# Designing a minibinder for Xaa-Pro dipeptidase

The target is Xaa-Pro dipeptidase from an unclassified Syntrophorhabdus, possibly a single domain of the protein.

Target sequence: MNRNTYRKRIERCTTMMKAEGCDVLLLTKPSNMYYLTGDGRLCAYAMVTQDGKVGIGVPRTDIEDVRQHACFNHIVGFDDEVGMIHSIAHYFEHFGIQQGTVGLEYTFLTQSMMGIVTHPHAKPKGVAAKDCTHIMSSLRIVKEEKEIDCLRQSALVADAGMKAAIEGIRVGITESQVAAEAEYAMRQARR

Starting minibinder: DLFELSDPETFRAMLDRWVDRLKERLRAQPLSKASKRSLAGVVMRLAASALIQVARDVHSDVSEAEIFSWVRDGRERAERFIDSQ

This is the structural model for those sequences.
Amino acid sequence: MNRNTYRKRIERCTTMMKAEGCDVLLLTKPSNMYYLTGDGRLCAYAMVTQDGKVGIGVPRTDIEDVRQHACFNHIVGFDDEVGMIHSIAHYFEHFGIQQGTVGLEYTFLTQSMMGIVTHPHAKPKGVAAKDCTHIMSSLRIVKEEKEIDCLRQSALVADAGMKAAIEGIRVGITESQVAAEAEYAMRQARR
Amino acid sequence: DLFELSDPETFRAMLDRWVDRLKERLRAQPLSKASKRSLAGVVMRLAASALIQVARDVHSDVSEAEIFSWVRDGRERAERFIDSQ
């Protein structure tokens, strides 16, 4: 995926944010962070403003790895929960957002993570939290051509492995042999 | 553009096809019910692993817990089929 793909996704995201009255979207769901930034595994959160600015928060030990493959360069590291809270406050200050609405993923957030992202020292008093789960789900309903191609290729590999496993069932075969035949077929299909 | 299956629909369709093919293969083999249940078990564990990998490759919203739930249901269908023979 290239930088133009992520920039176009950000533009579509900001269009929906404006329609919803969402001044900043704070993402913690790995698949949604990946969709907009290129990293969903190492990042703890990503923030997107209505004018398309992106801020990434990451555990300090992972900051260098995220720099190498994420599409956006504003990355803040933290060492612990208190550091994470302060890194969120940094982004609100940096983006100049002291009033309005922060969109959150209410269907994904745990109680603990909700406490962090809405903490008085993270979220400004004048910023209200709102469920904006539907922004990302609406964006991702329609797959891009590259996403469809990736799904087709990944599905072909999975199907090759499962075909080999099922067709290998015969008198005398062991569970280990079935697994080995599937693994071999998937490896060959990925080449 | 046009209609695409959601990830849950796609993954469930893949799993359903694999379960159907598994049933057909098991019916064709002169294996004991115990052997059929054992082999169905490993195939269904491989199905879970395969779907989890697809979800990772495409950065899907589908969770591992959802995949395990669908695989469990598929395994139960295969076991009922084995018992009915």

All structures and binding outcomes here are computational predictions, and none has been measured.

## 1. L22W, V42I and Q53F

In the starting binder, our first incumbent, L22 rests on the target's I166, V42 lies against E175 and V178, and Q53 only grazes S154 and R190.

The variant ranks about level, so the incumbent stays. W22 and I42 keep the same partners, while F53 reaches the target's V157, M186 and R190. Binder residues 25, 29 and 30 lose contacts around target I169 and V171, which may offset the added aromatic packing.

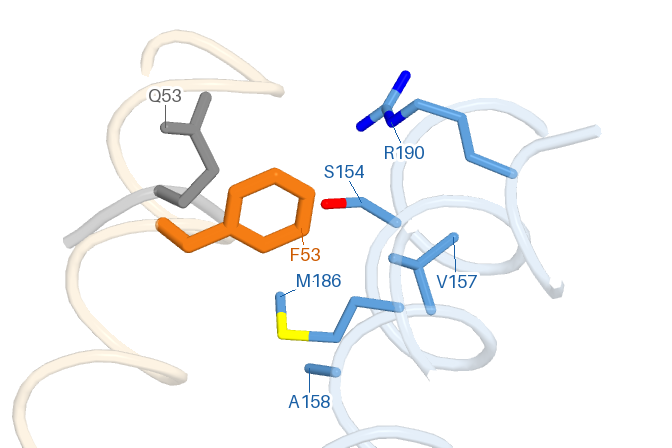
Q53F near target S154, V157, M186 and R190, with the old side chain gray, the new one orange and target residues blue. In every panel, a dashed line is a polar contact in that particular model; some don't hold up in repeat predictions, and the text doesn't count them.

## 2. R21K and R25A

Binder R21 forms a salt bridge with target D159 and touches I166. R25 lies across I166, E167 and I169, hydrogen bonding to the backbone of the last two.

The modelled interaction hardly changes, and neither mutation is kept. K21 retains only the I166 contact, and A25 scarcely reaches the target. The binder's R17 now pairs with D159, perhaps compensating, and the hydrogen bonds from R25 look dispensable.

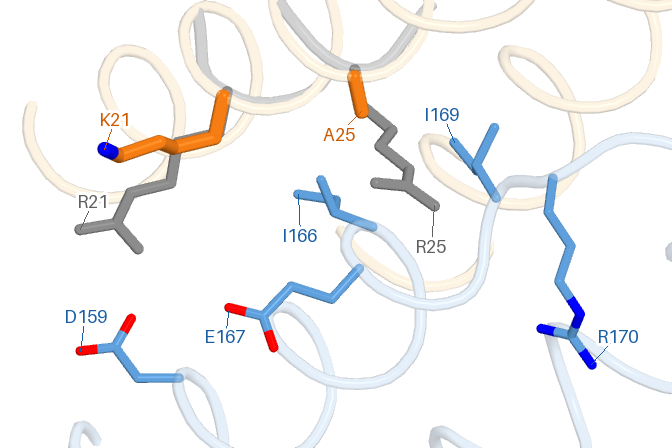
R21K and R25A beside target D159, I166, E167 and I169.

## 3. L22M, Q29I and H59V

Binder L22 and Q29 touch the target's I166 and I169, respectively. H59 leans on target Y34 and makes a backbone hydrogen bond to R140.

Again the ranking holds steady, and the incumbent remains. M22 stays on I166, I29 shifts to R170, and V59 adds S31 while keeping both earlier contacts. A main-chain hydrogen bond does not need the histidine ring, which probably helps explain the tolerance at 59.

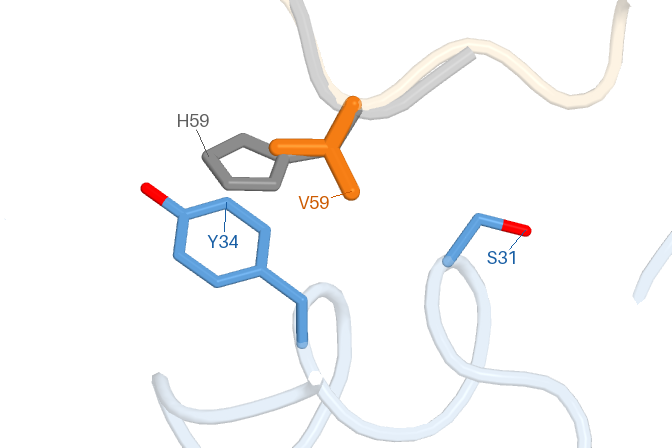
H59V next to target S31 and Y34.

## 4. F3Y and L46V

F3, in the binder's N-terminal loop, has no consistent partner. L46, on its second helix, sits against the target's V178, A179 and A182.

The modelled interaction gets stronger, and this variant becomes the incumbent. Y3 lies against target L151, R152 and A155, while V46 touches M162 and A182. Nearby, binder V43 trades I166 for A165 and I169. The tyrosine may anchor a loose end, and the smaller valine may let the helix settle differently, but their contributions cannot be separated.

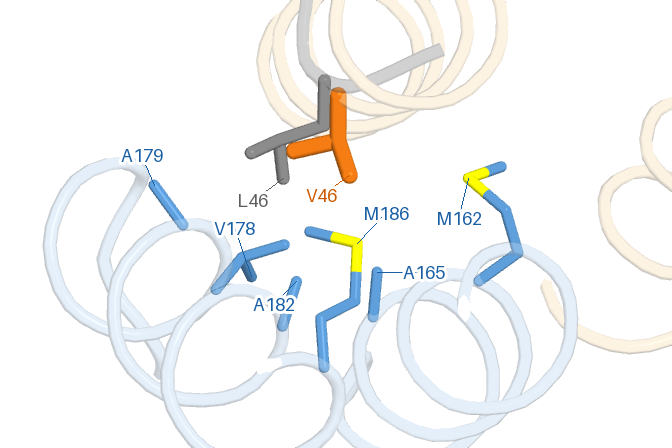
L46V among target M162, A165, V178, A179, A182 and M186.

## 5. L22M and R45L

Binder L22 contacts the target's I166, and R45 makes a salt bridge with E175.

This pair ranks much like the incumbent and is set aside. M22 again preserves the I166 contact, whereas L45 finds no lasting partner. At the N-terminus, binder D1 loses a salt bridge to R152, and Y3 leaves L151 and R152. The contacts do not explain why these losses cost so little.

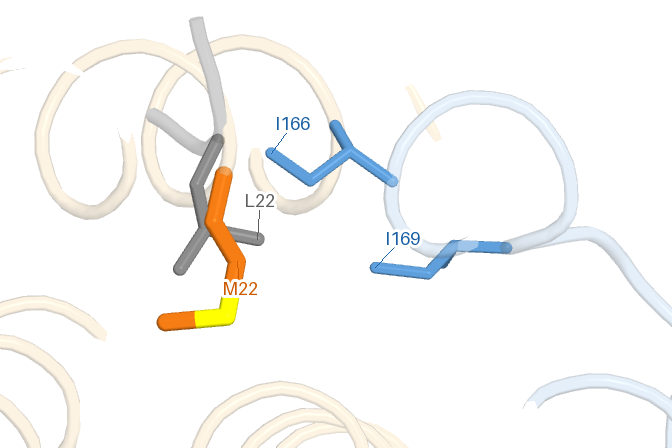
L22M beside target I166 and I169.

## 6. S6D and R25V

Binder S6 only brushes the target's K143. R25 still spans I166, E167 and I169, with its hydrogen bonds to the target backbone.

Predicted binding is essentially unchanged, so the incumbent stands. D6 forms a salt bridge with K143, but binder D7 loses its own, so the lysine seems merely to swap partners. V25 keeps the contacts with I166 and I169, suggesting that a nonpolar side chain can do the useful part of the arginine's job.

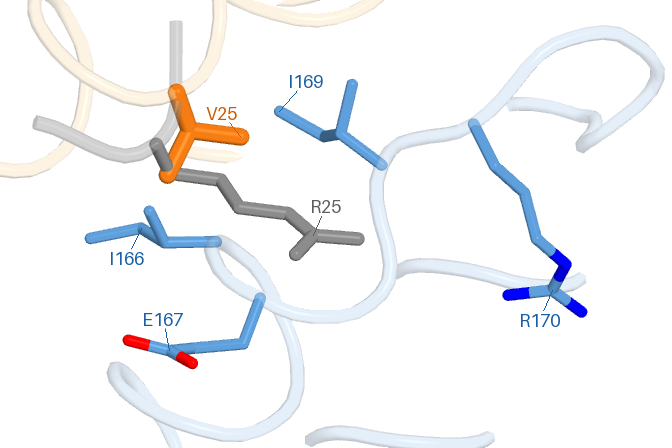
R25V near target I166, E167, I169 and R170.

## 7. R25E and V58T

These mutations reverse the charge of binder R25, over the target's I166, E167 and I169, and put a hydroxyl on V58, which meets C150 and L151.

The variant ranks neither better nor worse and is not adopted. E25 still touches both isoleucines, and T58 keeps the valine's partners. Threonine's similar shape probably preserves the fit, and position 25 appears not to need a positive charge.

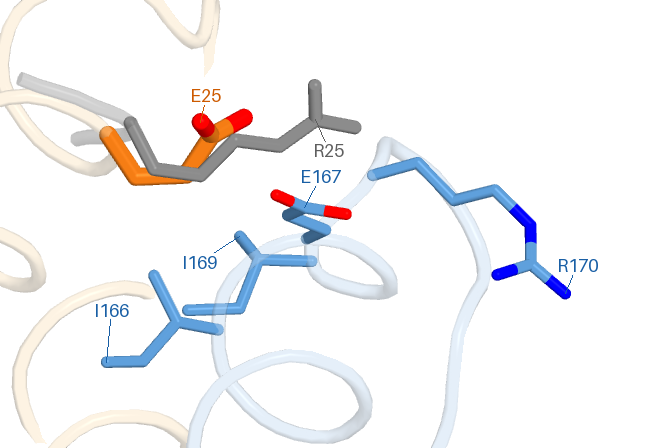
R25E alongside target I166, E167, I169 and R170.

## 8. R21Q and V42A

In the incumbent, binder R21 makes only glancing contact with the target's I166, while V42 rests on E175 and V178.

Here the modelled interaction gets weaker, and the pair is dropped. Q21 and A42 have the same partners as before. Binder D1 and Y3 lose their contacts around target L151 and R152, but that also happened in variants 5 and 7 without penalty. The contacts therefore give no clear cause, and neither mutation can be singled out.

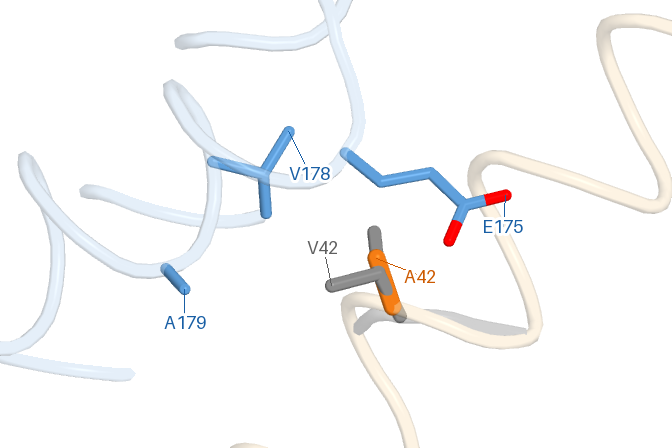
V42A facing target E175, V178 and A179.

## 9. E4R, T10V and R25L

Binder E4 lies against the target's I148, T10 hardly reaches L151, and R25 covers I166, E167 and I169.

This combination ranks better and takes over as the incumbent. R4 keeps I148 and adds a salt bridge to E145, V10 settles against L151, and L25 touches I166. Binder Y3 also gains a backbone hydrogen bond to K143, and Q29 bonds to the backbone of I169, although D61 loses its salt bridge to R140.

Better charge pairing at 4 and nonpolar packing at 10 are plausible reasons. Earlier variants altering 25 were all neutral, though this one isolates no single mutation.

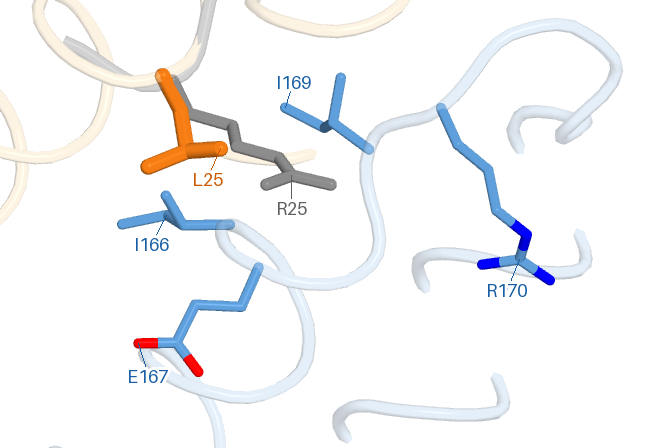
R25L beside target I166, E167, I169 and R170.

## 10. R4K, L39Y and A47D

Binder R4 engages the target's E145 and I148. On the second helix, L39 meets target I169 and I173, and A47 sits against M162.

The variant ranks worse, leaving the incumbent in place. K4 has no stable contact despite retaining the charge. Y39 keeps both isoleucines and adds hydrogen bonds to the backbone of R170 and I173, while D47 remains against M162. Desolvating a carboxylate beside methionine is probably costly, and losing the arginine's contacts may contribute.

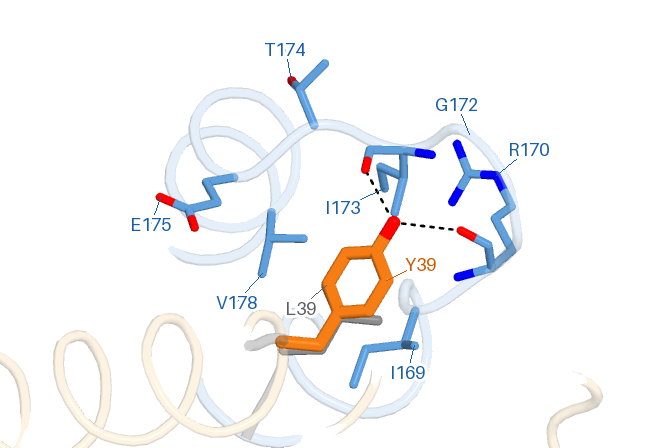
L39Y near target I169, R170, I173 and E175.

## 11. S6W, D7F and V58L

Binder S6 now touches the target's I141, D7 pairs with K143, and V58 contacts C150 and L151.

The predicted interaction is about as strong as before, and the mutations are not retained. All the larger side chains keep the same partners, with F7 lying along K143 in place of the salt bridge. Binder D61 loses its links to target K29 and S31. Extra bulk here seems tolerated without reaching anything new.

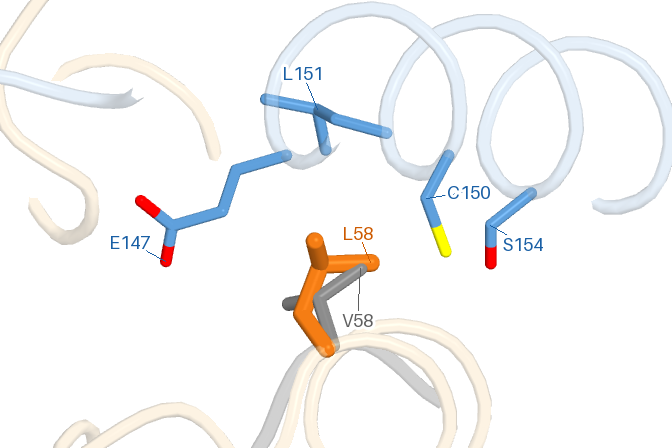
V58L near target E147, C150, L151 and S154.

## 12. L5Q and V42F

Binder L5 hydrogen bonds through its backbone to the target's K143, and V42 lies on E175 and V178.

There is no appreciable shift in rank, so the incumbent carries on. Q5 keeps the hydrogen bond, as expected for a main-chain contact. F42 extends to target T174, but binder L22 leaves I166 and Q29 leaves I169. The ring may gain local contact at the expense of the fit nearby.

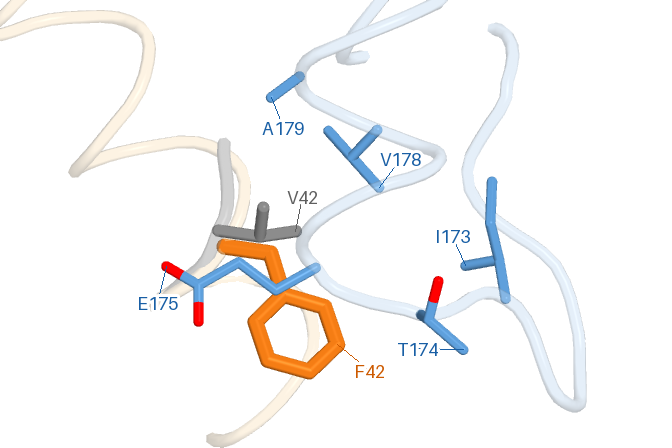
V42F against target T174, E175 and V178.

## 13. Q29E and D57N

Binder Q29 touches the target's I169 and hydrogen bonds to its backbone. D57 rests against S154, hydrogen bonds to it and forms a salt bridge with R190.

The modelled interaction stays much the same, and the incumbent is unchanged. E29 loses regular contact with the target, and N57 keeps only the hydrogen bond to S154. The lost polar contacts may be worth little because water competes for the same groups.

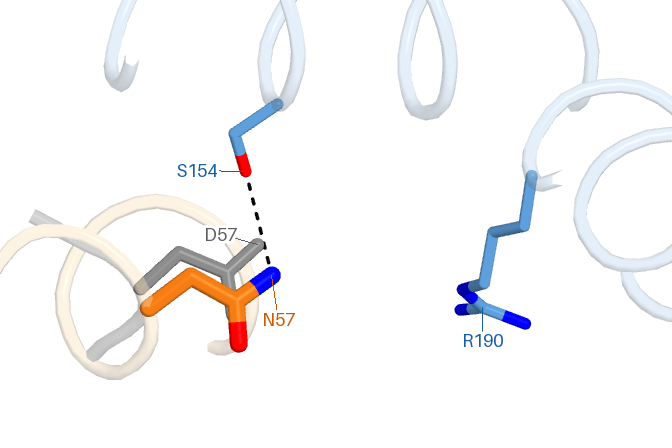
D57N beside target S154 and R190.

## 14. L22A and A47P

L22, on the binder's first helix, contacts the target's I166. A47, within the second helix, contacts M162.

This variant ranks far worse and is discarded. The prediction yields no reliable bound arrangement, so new contacts cannot be assigned. Proline lacks the amide hydrogen a helix needs and probably distorts this one, while alanine removes nonpolar bulk that tryptophan and methionine preserved at 22. Either or both could be responsible.

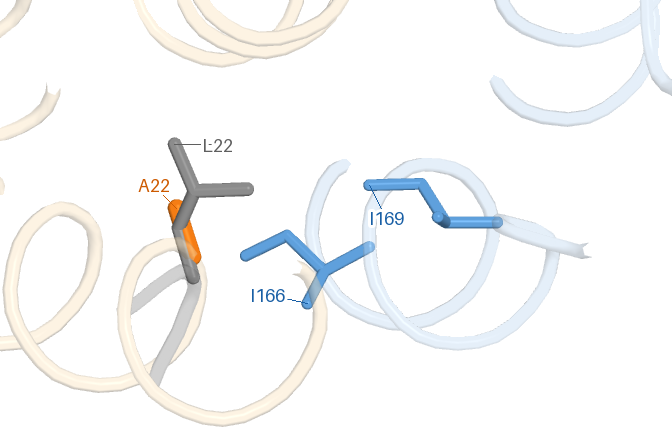
L22A near target I166 and I169, with the variant laid onto the earlier design's pose.

## 15. V42A and D61P

Binder V42 lies against the target's E175 and V178. D61, in the loop after the second helix, forms a salt bridge with target K29 and a hydrogen bond with S31.

The modelled interaction strengthens, making this the new incumbent. A42 keeps the same partners, while P61 makes a backbone hydrogen bond to K29 and rests against R140. In a loop, proline may steady a shape that suits the target. V42A also appeared in the weaker variant 8, which hints that D61P supplies the gain, but the background and accompanying mutation differ.

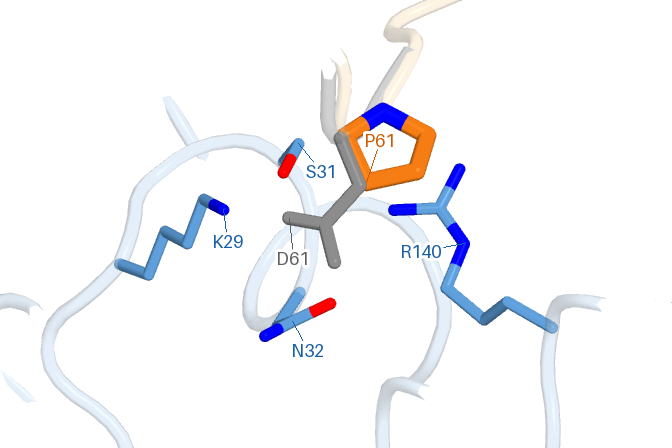
D61P among target K29, S31, N32 and R140.

## 16. R4Y and V54E

Binder R4 pairs with the target's E145 and touches I148, while V54 sits against S154.

Predicted binding becomes far weaker, and the incumbent is retained. Y4 has no persistent partner, and binder residues 3, 5 and 6 lose contacts with target L151, K143 and I141. E54 stays on S154 and hydrogen bonds to the backbone of A155, but that may not repay the cost of bringing a charge into this largely nonpolar stretch. The loosened N-terminus could matter as well.

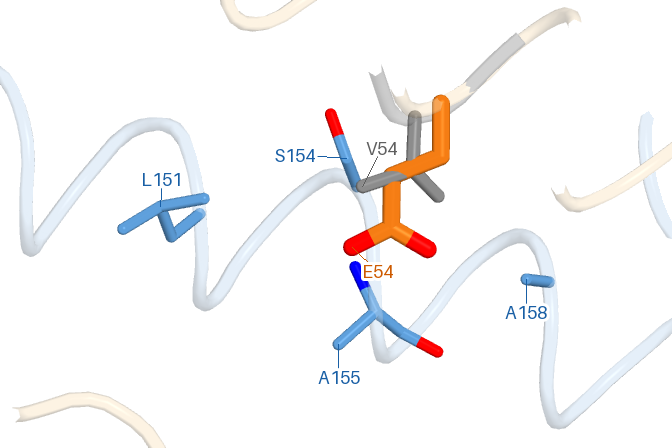
V54E near target L151, S154, A155 and A158.

## The final design

The best design is variant 15, which carries F3Y, E4R, T10V, R25L, V42A, L46V and D61P. It ranks far better than the start, and its interface is predicted with confidence.

Final sequence: DLYRLSDPEVFRAMLDRWVDRLKELLRAQPLSKASKRSLAGAVMRVAASALIQVARDVHSPVSEAEIFSWVRDGRERAERFIDSQ

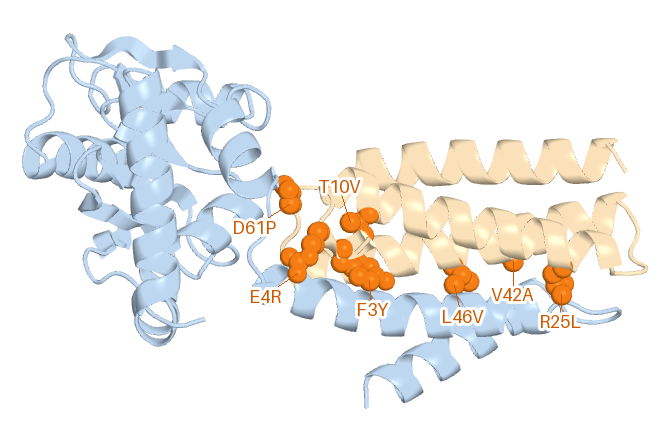
The final complex, with the target pale blue, the binder pale orange and side chains that differ from the start as orange spheres.

## What the predictions favor

The core is a largely nonpolar target surface running from L151 through M162, I166 and I169 to A182. The binder's first helix covers it with V10, M14, W18, L22, L25 and L26, and the second with L39, V43, V46, A47, A50, V54 and V58. The predictions favor a sizeable hydrophobic residue at 22 and compact, uncharged ones at 46, 47 and 54. Positions 25 and 42 accept varied side chains, and extra bulk at 42, 53 or 58 brings no evident gain.

In the loops, the favored combination has tyrosine at 3 against target L151, R152 and A155, arginine at 4 beside E145, and proline at 61 against R140. Salt bridges from binder positions 7, 45 and 57 appear expendable.

The changes to avoid are acidic residues at 47 or 54, proline within the second helix, alanine at 22 and replacement of R4. Each came with other mutations, so these cautions remain inferences.